# Shaping a minibinder for a putative pre-16S rRNA nuclease

A surface crowded with charged side chains poses a chemical problem: a binder must displace water from nonpolar patches without stranding the charges around them. The site considered here, on a putative pre-16S rRNA nuclease from Pseudomonadota, mixes the two across helices, strands and loops.

Target sequence: MTVINFEDLCAGLAQDERLIGLDPGSKTIGVALSDVRLKVASPFGSITRGKLSGIVEQLGRIIIREEVGGLVIGLPLGEDGRMGRAAQAARDWAWSISDALGLPAALWDETLTTAETHDVLIHELDMSRKRRAQVIDRMAAARILQAALDSRS

The starting binder has 64 residues, forming two helices joined by a loop: LSEEEKKKLLEIFQRFQFLQMEILMDLFAKAEGNEDGEVSDEDMDFLFEVMHIRYRAFEKKLEQ

Structure prediction before any mutation:
Amino acid sequence: MTVINFEDLCAGLAQDERLIGLDPGSKTIGVALSDVRLKVASPFGSITRGKLSGIVEQLGRIIIREEVGGLVIGLPLGEDGRMGRAAQAARDWAWSISDALGLPAALWDETLTTAETHDVLIHELDMSRKRRAQVIDRMAAARILQAALDSRS
Amino acid sequence: LSEEEKKKLLEIFQRFQFLQMEILMDLFAKAEGNEDGEVSDEDMDFLFEVMHIRYRAFEKKLEQ
Repeated sequence: MTVINFEDLCAGLAQDERLIGLDPGSKTIGVALSDVRLKVASPFGSITRGKLSGIVEQLGRIIIREEVGGLVIGLPLGEDGRMGRAAQAARDWAWSISDALGLPAALWDETLTTAETHDVLIHELDMSRKRRAQVIDRMAAARILQAALDSRS
Repeated sequence: LSEEEKKKLLEIFQRFQFLQMEILMDLFAKAEGNEDGEVSDEDMDFLFEVMHIRYRAFEKKLEQ
């Protein structure tokens, strides 16, 4: 499979399939899932970063269990919209994951990420700064996926 | 239910789950015996997994 634009990714999904959102951070890979209507993203958790085969194995279990038909992967573009080293690495990683899983992927520019819905929820919680950081880290993939879903309306 | 109504109900349900999370984090910190009130990454992942399972169940109910 290959990397395609987000609209084509959505158009190719079966009616009962979801999207999985991935935030390839420095330590763990954040994971989020959409509903089957492609309207709402929810945080799912994280998976351990390591060899590609281990990442593919963990994602493969989620993909089968949750009936995932496509990937949305965060793309850290620079301020000028140009493809820096981090963005090139994310694109290359997306190709490798898409190919290994046999699912199409779309890259989503992280500068287009809106946090409105999730930021309100996080700020309503009465928790310590450390707990808030733990919540925010797990919400990151959901923010990317939600921004992509919101672009469709 | 219309698609708009289903989306709103899912959003309300998720907001409810986040409001419960503060209490659950306090309980887990106590159960772990953490003096600083911290929640381990394992228990935080468990909380998010439970939240997701409940979200999926509610989503399926709305589709009926």

Every structure here, and every gain, loss or tie in binding, is estimated by computation rather than measured. Each variant is built on and compared with the best design so far, called the reference.

## The binder's two helices and their loop

The starting design has no reliable pose, so its residues have no assignable contacts. If R15I/D45N/F48L is made, spanning both helices, binding to the target is likely to be poorer. The variant has no settled pose either, leaving the loss unexplained.

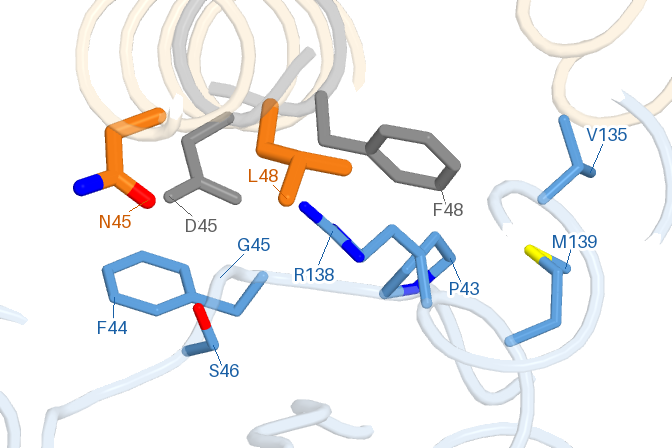
F48L and D45N near target P43, V135 and R138, with old side chains gray, new ones orange and target residues blue. These views use one predicted model apiece and draw its polar contacts as dashes; the discussion ignores those that don't recur across predictions.

R15M alone removes a positive charge from helix 1. If it is applied to the binder, binding is predicted to go down. The pose stays uncertain, so contacts offer no reason.

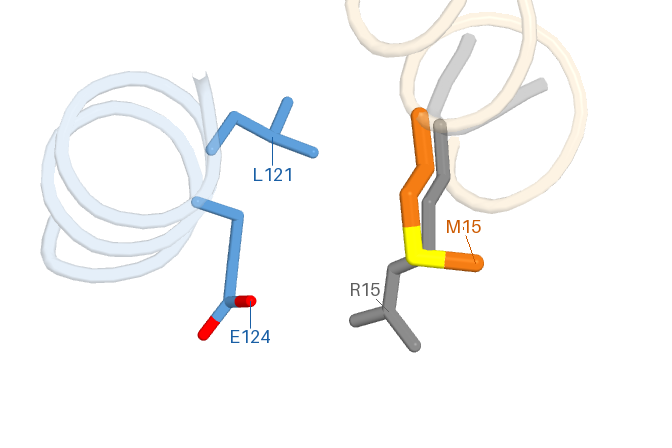
R15M near target L121 and E124.

D45R/I53V/E63R reverses two charges and shortens a nonpolar side chain in helix 2. When it is applied, modelled contact with the target should weaken. Again, no dependable pose emerges.

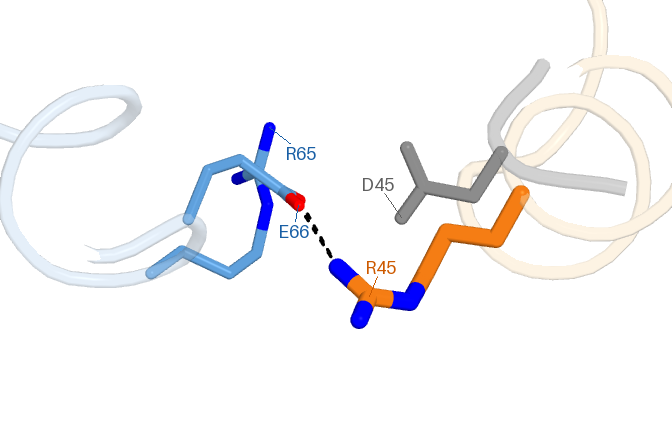
D45R near target R65 and E66, with the old binder laid onto the new pose.

E11Q/G37N/V39F neutralizes a helix 1 acid and enlarges two loop residues. If it is made, predicted binding is likely to be comparable. The binder's placement remains unresolved, and the starting design stays the reference.

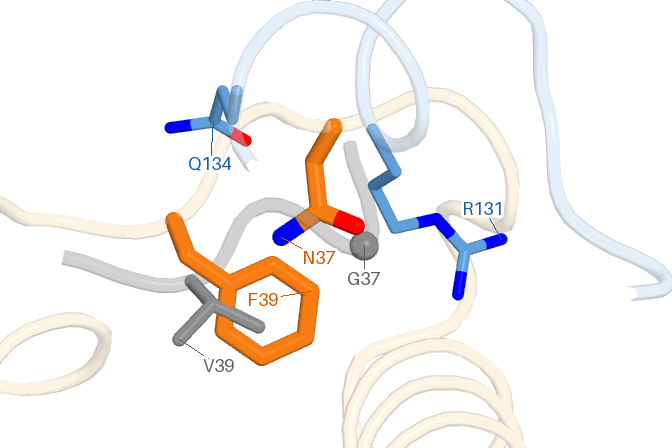
V39F and G37N near target R131 and Q134.

## The face of helix 2 and its neighbors

Y55F removes one hydroxyl from helix 2, at a position with no known partner. If it is applied, binding is predicted to go up. A credible pose appears, with binder F55 against target D35, V40 and S42. The hydroxyl may have been costly to bury there without a suitable hydrogen bond. This variant becomes the reference.

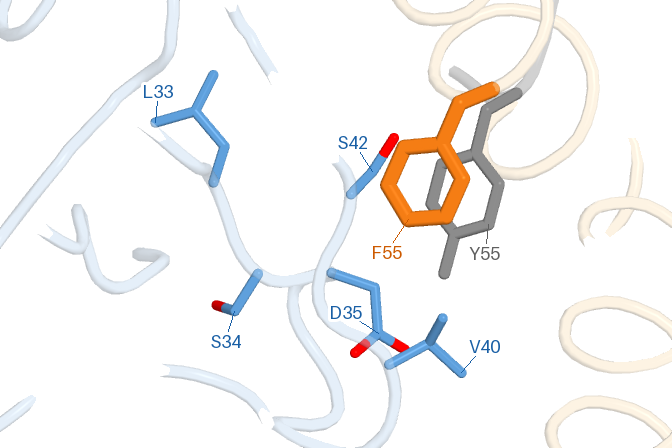
Y55F near target D35, V40 and S42.

F18L/M44I/D45N alters three contacts: binder F18 lies on target L121 and M139, M44 on target Q134 and R138, and D45 forms a salt bridge with that arginine. When it is applied, modelled contact should strengthen. Binder L18 adds target P43, I44 keeps only Q134, and N45 hydrogen-bonds to R138. Elsewhere, binder D41 loses target R138, while binder E49 and H52 gain target R65 and E66, respectively. Better seating may outweigh the lost salt bridges, though no single replacement can be credited. All three carry forward.

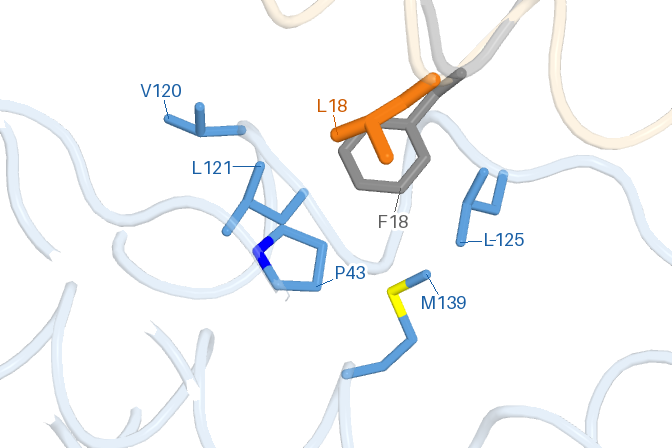
F18L near target P43, L121 and M139.

Consider E38N/F48Y/E59R. Binder E38 rests on target K130 and Q134, and F48 on target P43, V135 and R138. Binder E59 pairs with target R18 and hydrogen-bonds to the backbone of target V36. If these replacements are made, binding is likely to be much poorer in the prediction. No reliable pose survives. Facing target R18 with another arginine, or burying a hydroxyl at binder position 48, could each contribute.

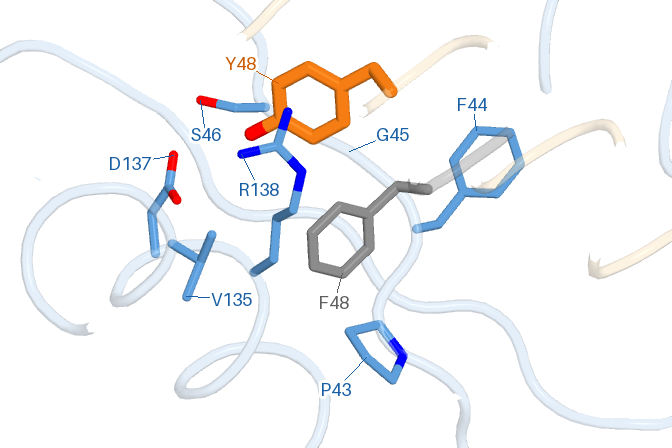
F48Y near target P43, V135 and R138, with the variant laid onto the earlier design's pose.

Q14R/E38Y/N45Y changes binder E38 along with two hydrogen-bonding residues: Q14, bonded to target S42, and N45, bonded to target R138. If it is applied, binding is predicted to go down sharply. The pose becomes uncertain, perhaps because the larger side chains crowd the interface.

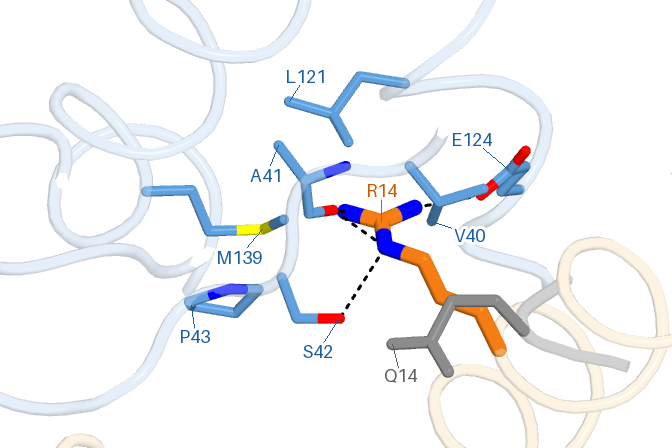
Q14R near target V40, S42 and P43.

## The flanks of the interface

In E11I/Q14E/M51L, binder Q14 changes along with E11, which leans on target V40, and M51, which covers target P43. When it is applied, modelled contact should weaken greatly. Binder E14 still bonds to target S42, but I11 only grazes V40 and L51 has no steady partner. Binder F55 also leaves target S42. Thinner packing and a partly buried charge at position 14 are plausible costs.

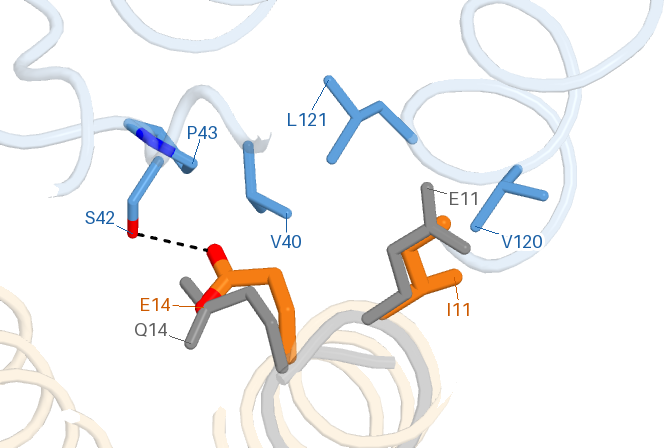
Q14E and E11I near target V40, S42 and P43.

G37E/N45M/E63Q involves binder G37, whose backbone bonds to target R131, N45, bonded to target R138, and E63, paired with target R37. If it is made, predicted binding is likely to be far poorer. The pose is no longer dependable. Methionine cannot reproduce the asparagine's hydrogen bond, and the loop may need glycine's flexibility.

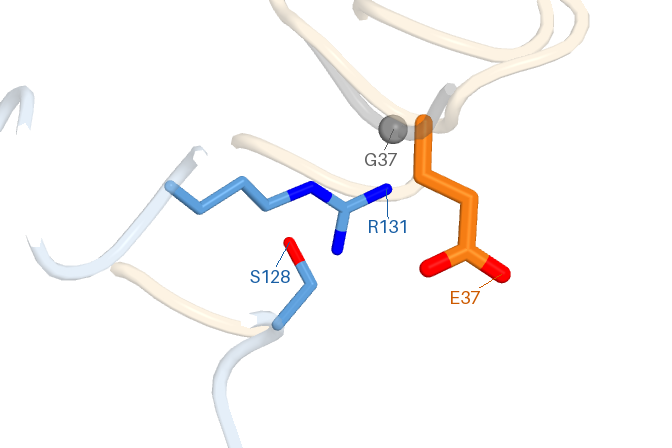
G37E near target S128 and R131.

D36E/I44V/E63D adds or removes one carbon at each position. Binder D36 touches target K130, I44 touches target Q134, and E63 pairs with target R37. If it is applied, binding is predicted to drop steeply. Binder E36 has no steady contact, though V44 touches target Q134 and R138 and D63 keeps the salt bridge. Binder E49 and H52 lose target R65 and E66, suggesting that small changes in length can shift the whole helix.

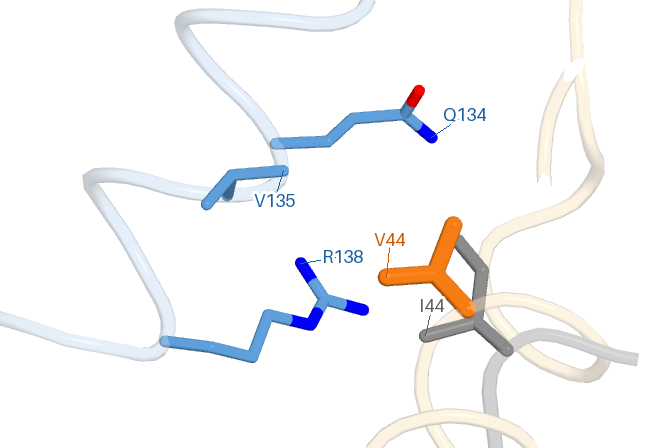
I44V near target Q134, V135 and R138.

Q14V/L24Y/E63Y replaces the binder's hydrogen-bond partner for target S42, a leucine without steady contacts, and the acid paired with target R37. When it is applied, modelled contact should strengthen. Binder Y63 hydrogen-bonds to target D35 and lies along D35, V36 and R37. Binder V14 brushes target V40 through P43, while Y24 finds no steady partner. The ring's broad coverage may repay the lost salt bridge, but its effect is not isolated. This variant becomes the reference.

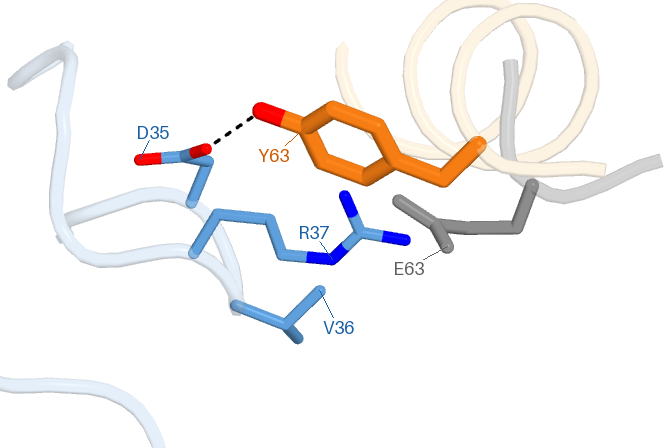
E63Y near target D35, V36 and R37.

## Helix 1 and the surrounding contacts

L18H/E22Q/R56Y affects binder L18, on target P43 and M139, E22, on target M127, and R56, which pairs with target E66 but sits near target R18. If it is made, predicted binding is likely to be much poorer. Binder Q22 adds target L125, but H18 loses P43 and Y56 merely skims R18. Binder M21 and M51 also lose their contacts. A polar ring on a nonpolar patch and the missing salt bridge may both matter.

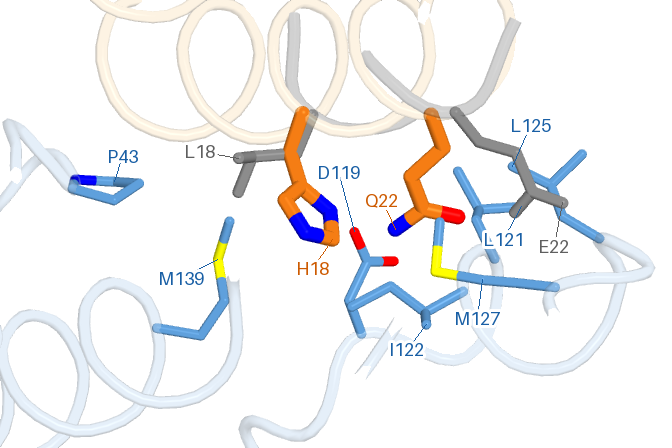
E22Q and L18H near target P43, L125, M127 and M139.

R15S/L18I/F55I changes binder L18 together with R15, which rests on target E124, and F55, now against target S34, D35 and S42. If it is applied, binding is predicted to stay about flat. Binder I18 keeps both partners, while S15 and I55 make only glancing contact. New packing by binder V14 on target S42, and by A29 and V39 on target R131, may compensate. The reference is unchanged.

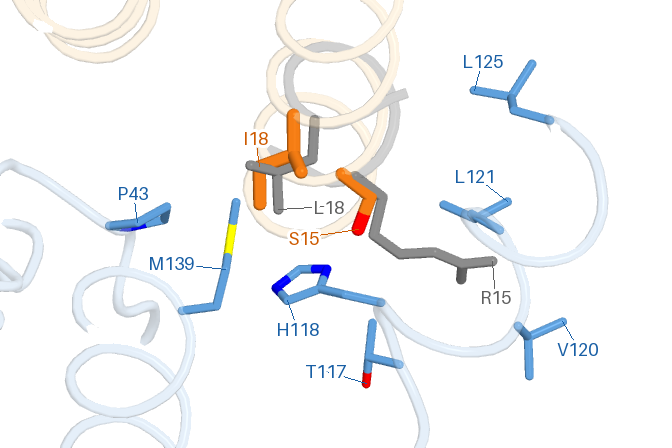
L18I and R15S near target P43, H118, L121 and M139.

L19I/I44F/F55M replaces binder F55 along with L19, on target E124, and I44, on target Q134. When it is applied, modelled contact should weaken severely. No trustworthy pose remains. Since isoleucine at binder position 55 is tolerated in another combination, losing the ring need not be the cause, and crowding at position 44 is also possible.

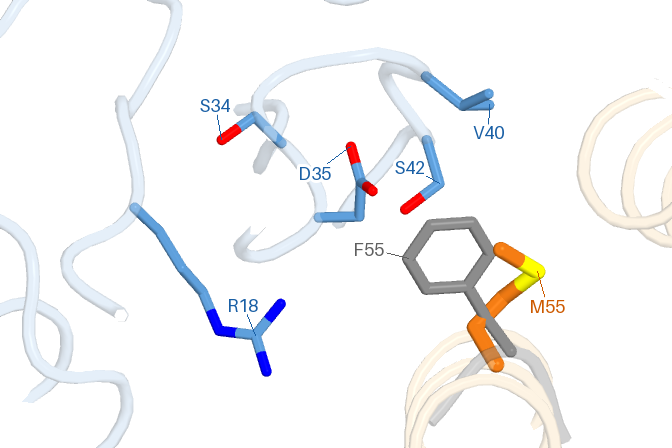
F55M near target S34, D35 and S42.

N34I alters a binder loop residue with no steady target contact. If it is made, predicted binding is likely to be poorer. I34 grazes target R131 and nearby residues gain contacts, but binder N45, F48 and M21 lose target R138, V135 and M127, respectively. A rearranged loop may be unseating the helices.

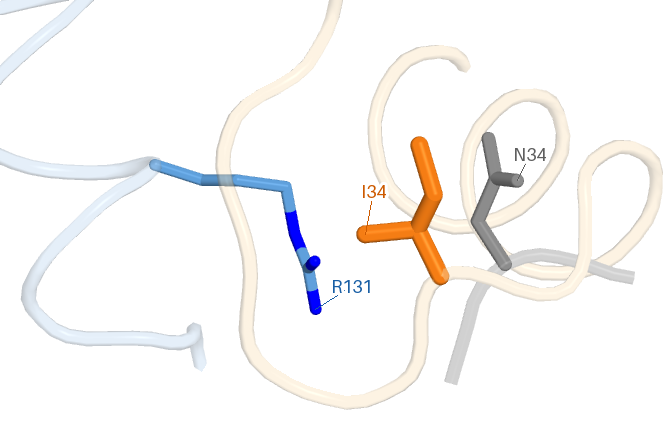
N34I near target R131.

A31L enlarges a helix 1 residue that also lacks a steady partner. If it is applied, binding is predicted to stay roughly level. Binder L31 likewise makes no lasting contact, which probably explains the indifference.

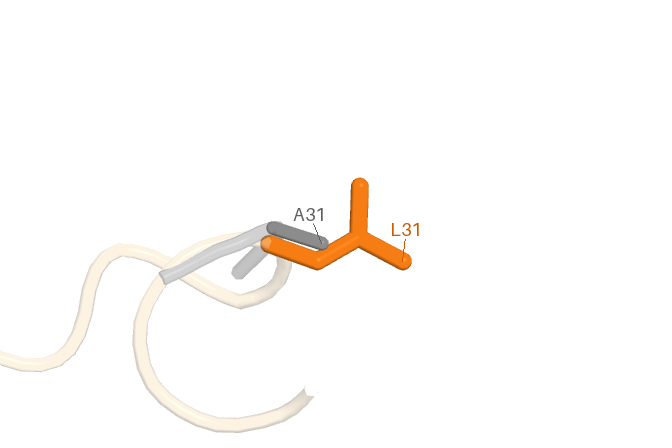
A31L, with no target residue close enough to be drawn.

## What the target asks of a binder

The best design overall carries Q14V/F18L/L24Y/M44I/D45N/Y55F/E63Y. It has a well-defined computed interface and is predicted to bind far better than the start.

Its sequence: LSEEEKKKLLEIFVRFQLLQMEIYMDLFAKAEGNEDGEVSDEDINFLFEVMHIRFRAFEKKLYQ

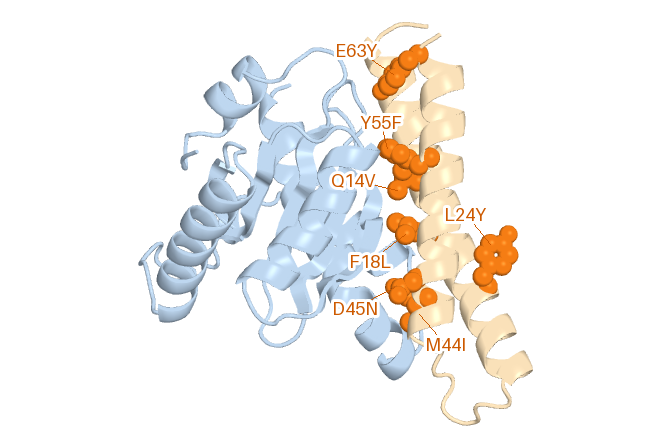
The whole final complex, with the target pale blue, the binder pale orange and side chains that differ from the start as orange spheres.

The predictions favor a nonpolar center. Binder L18, F48 and M51 gather around target P43, with the first two also reaching M139, while binder M21 and M25 cover target M127 and V135. Leucine or isoleucine appears to suit binder position 18, and isoleucine position 44. The clearest single-replacement gain is phenylalanine over tyrosine at position 55.

Around that center, they favor matched polar partners: binder N45 with target R138, R56 with target E66, E59 with target R18, and Y63 with target D35. The binder's loop offers backbone hydrogen bonds from G37 and V39 to target R131 and Q134.

They disfavor isoleucine at binder position 34 and, with less certainty because these changes come in groups, polar groups at 18 and 48, bulky residues at 44 and 45, loss of glycine at 37, and a positive charge at 59.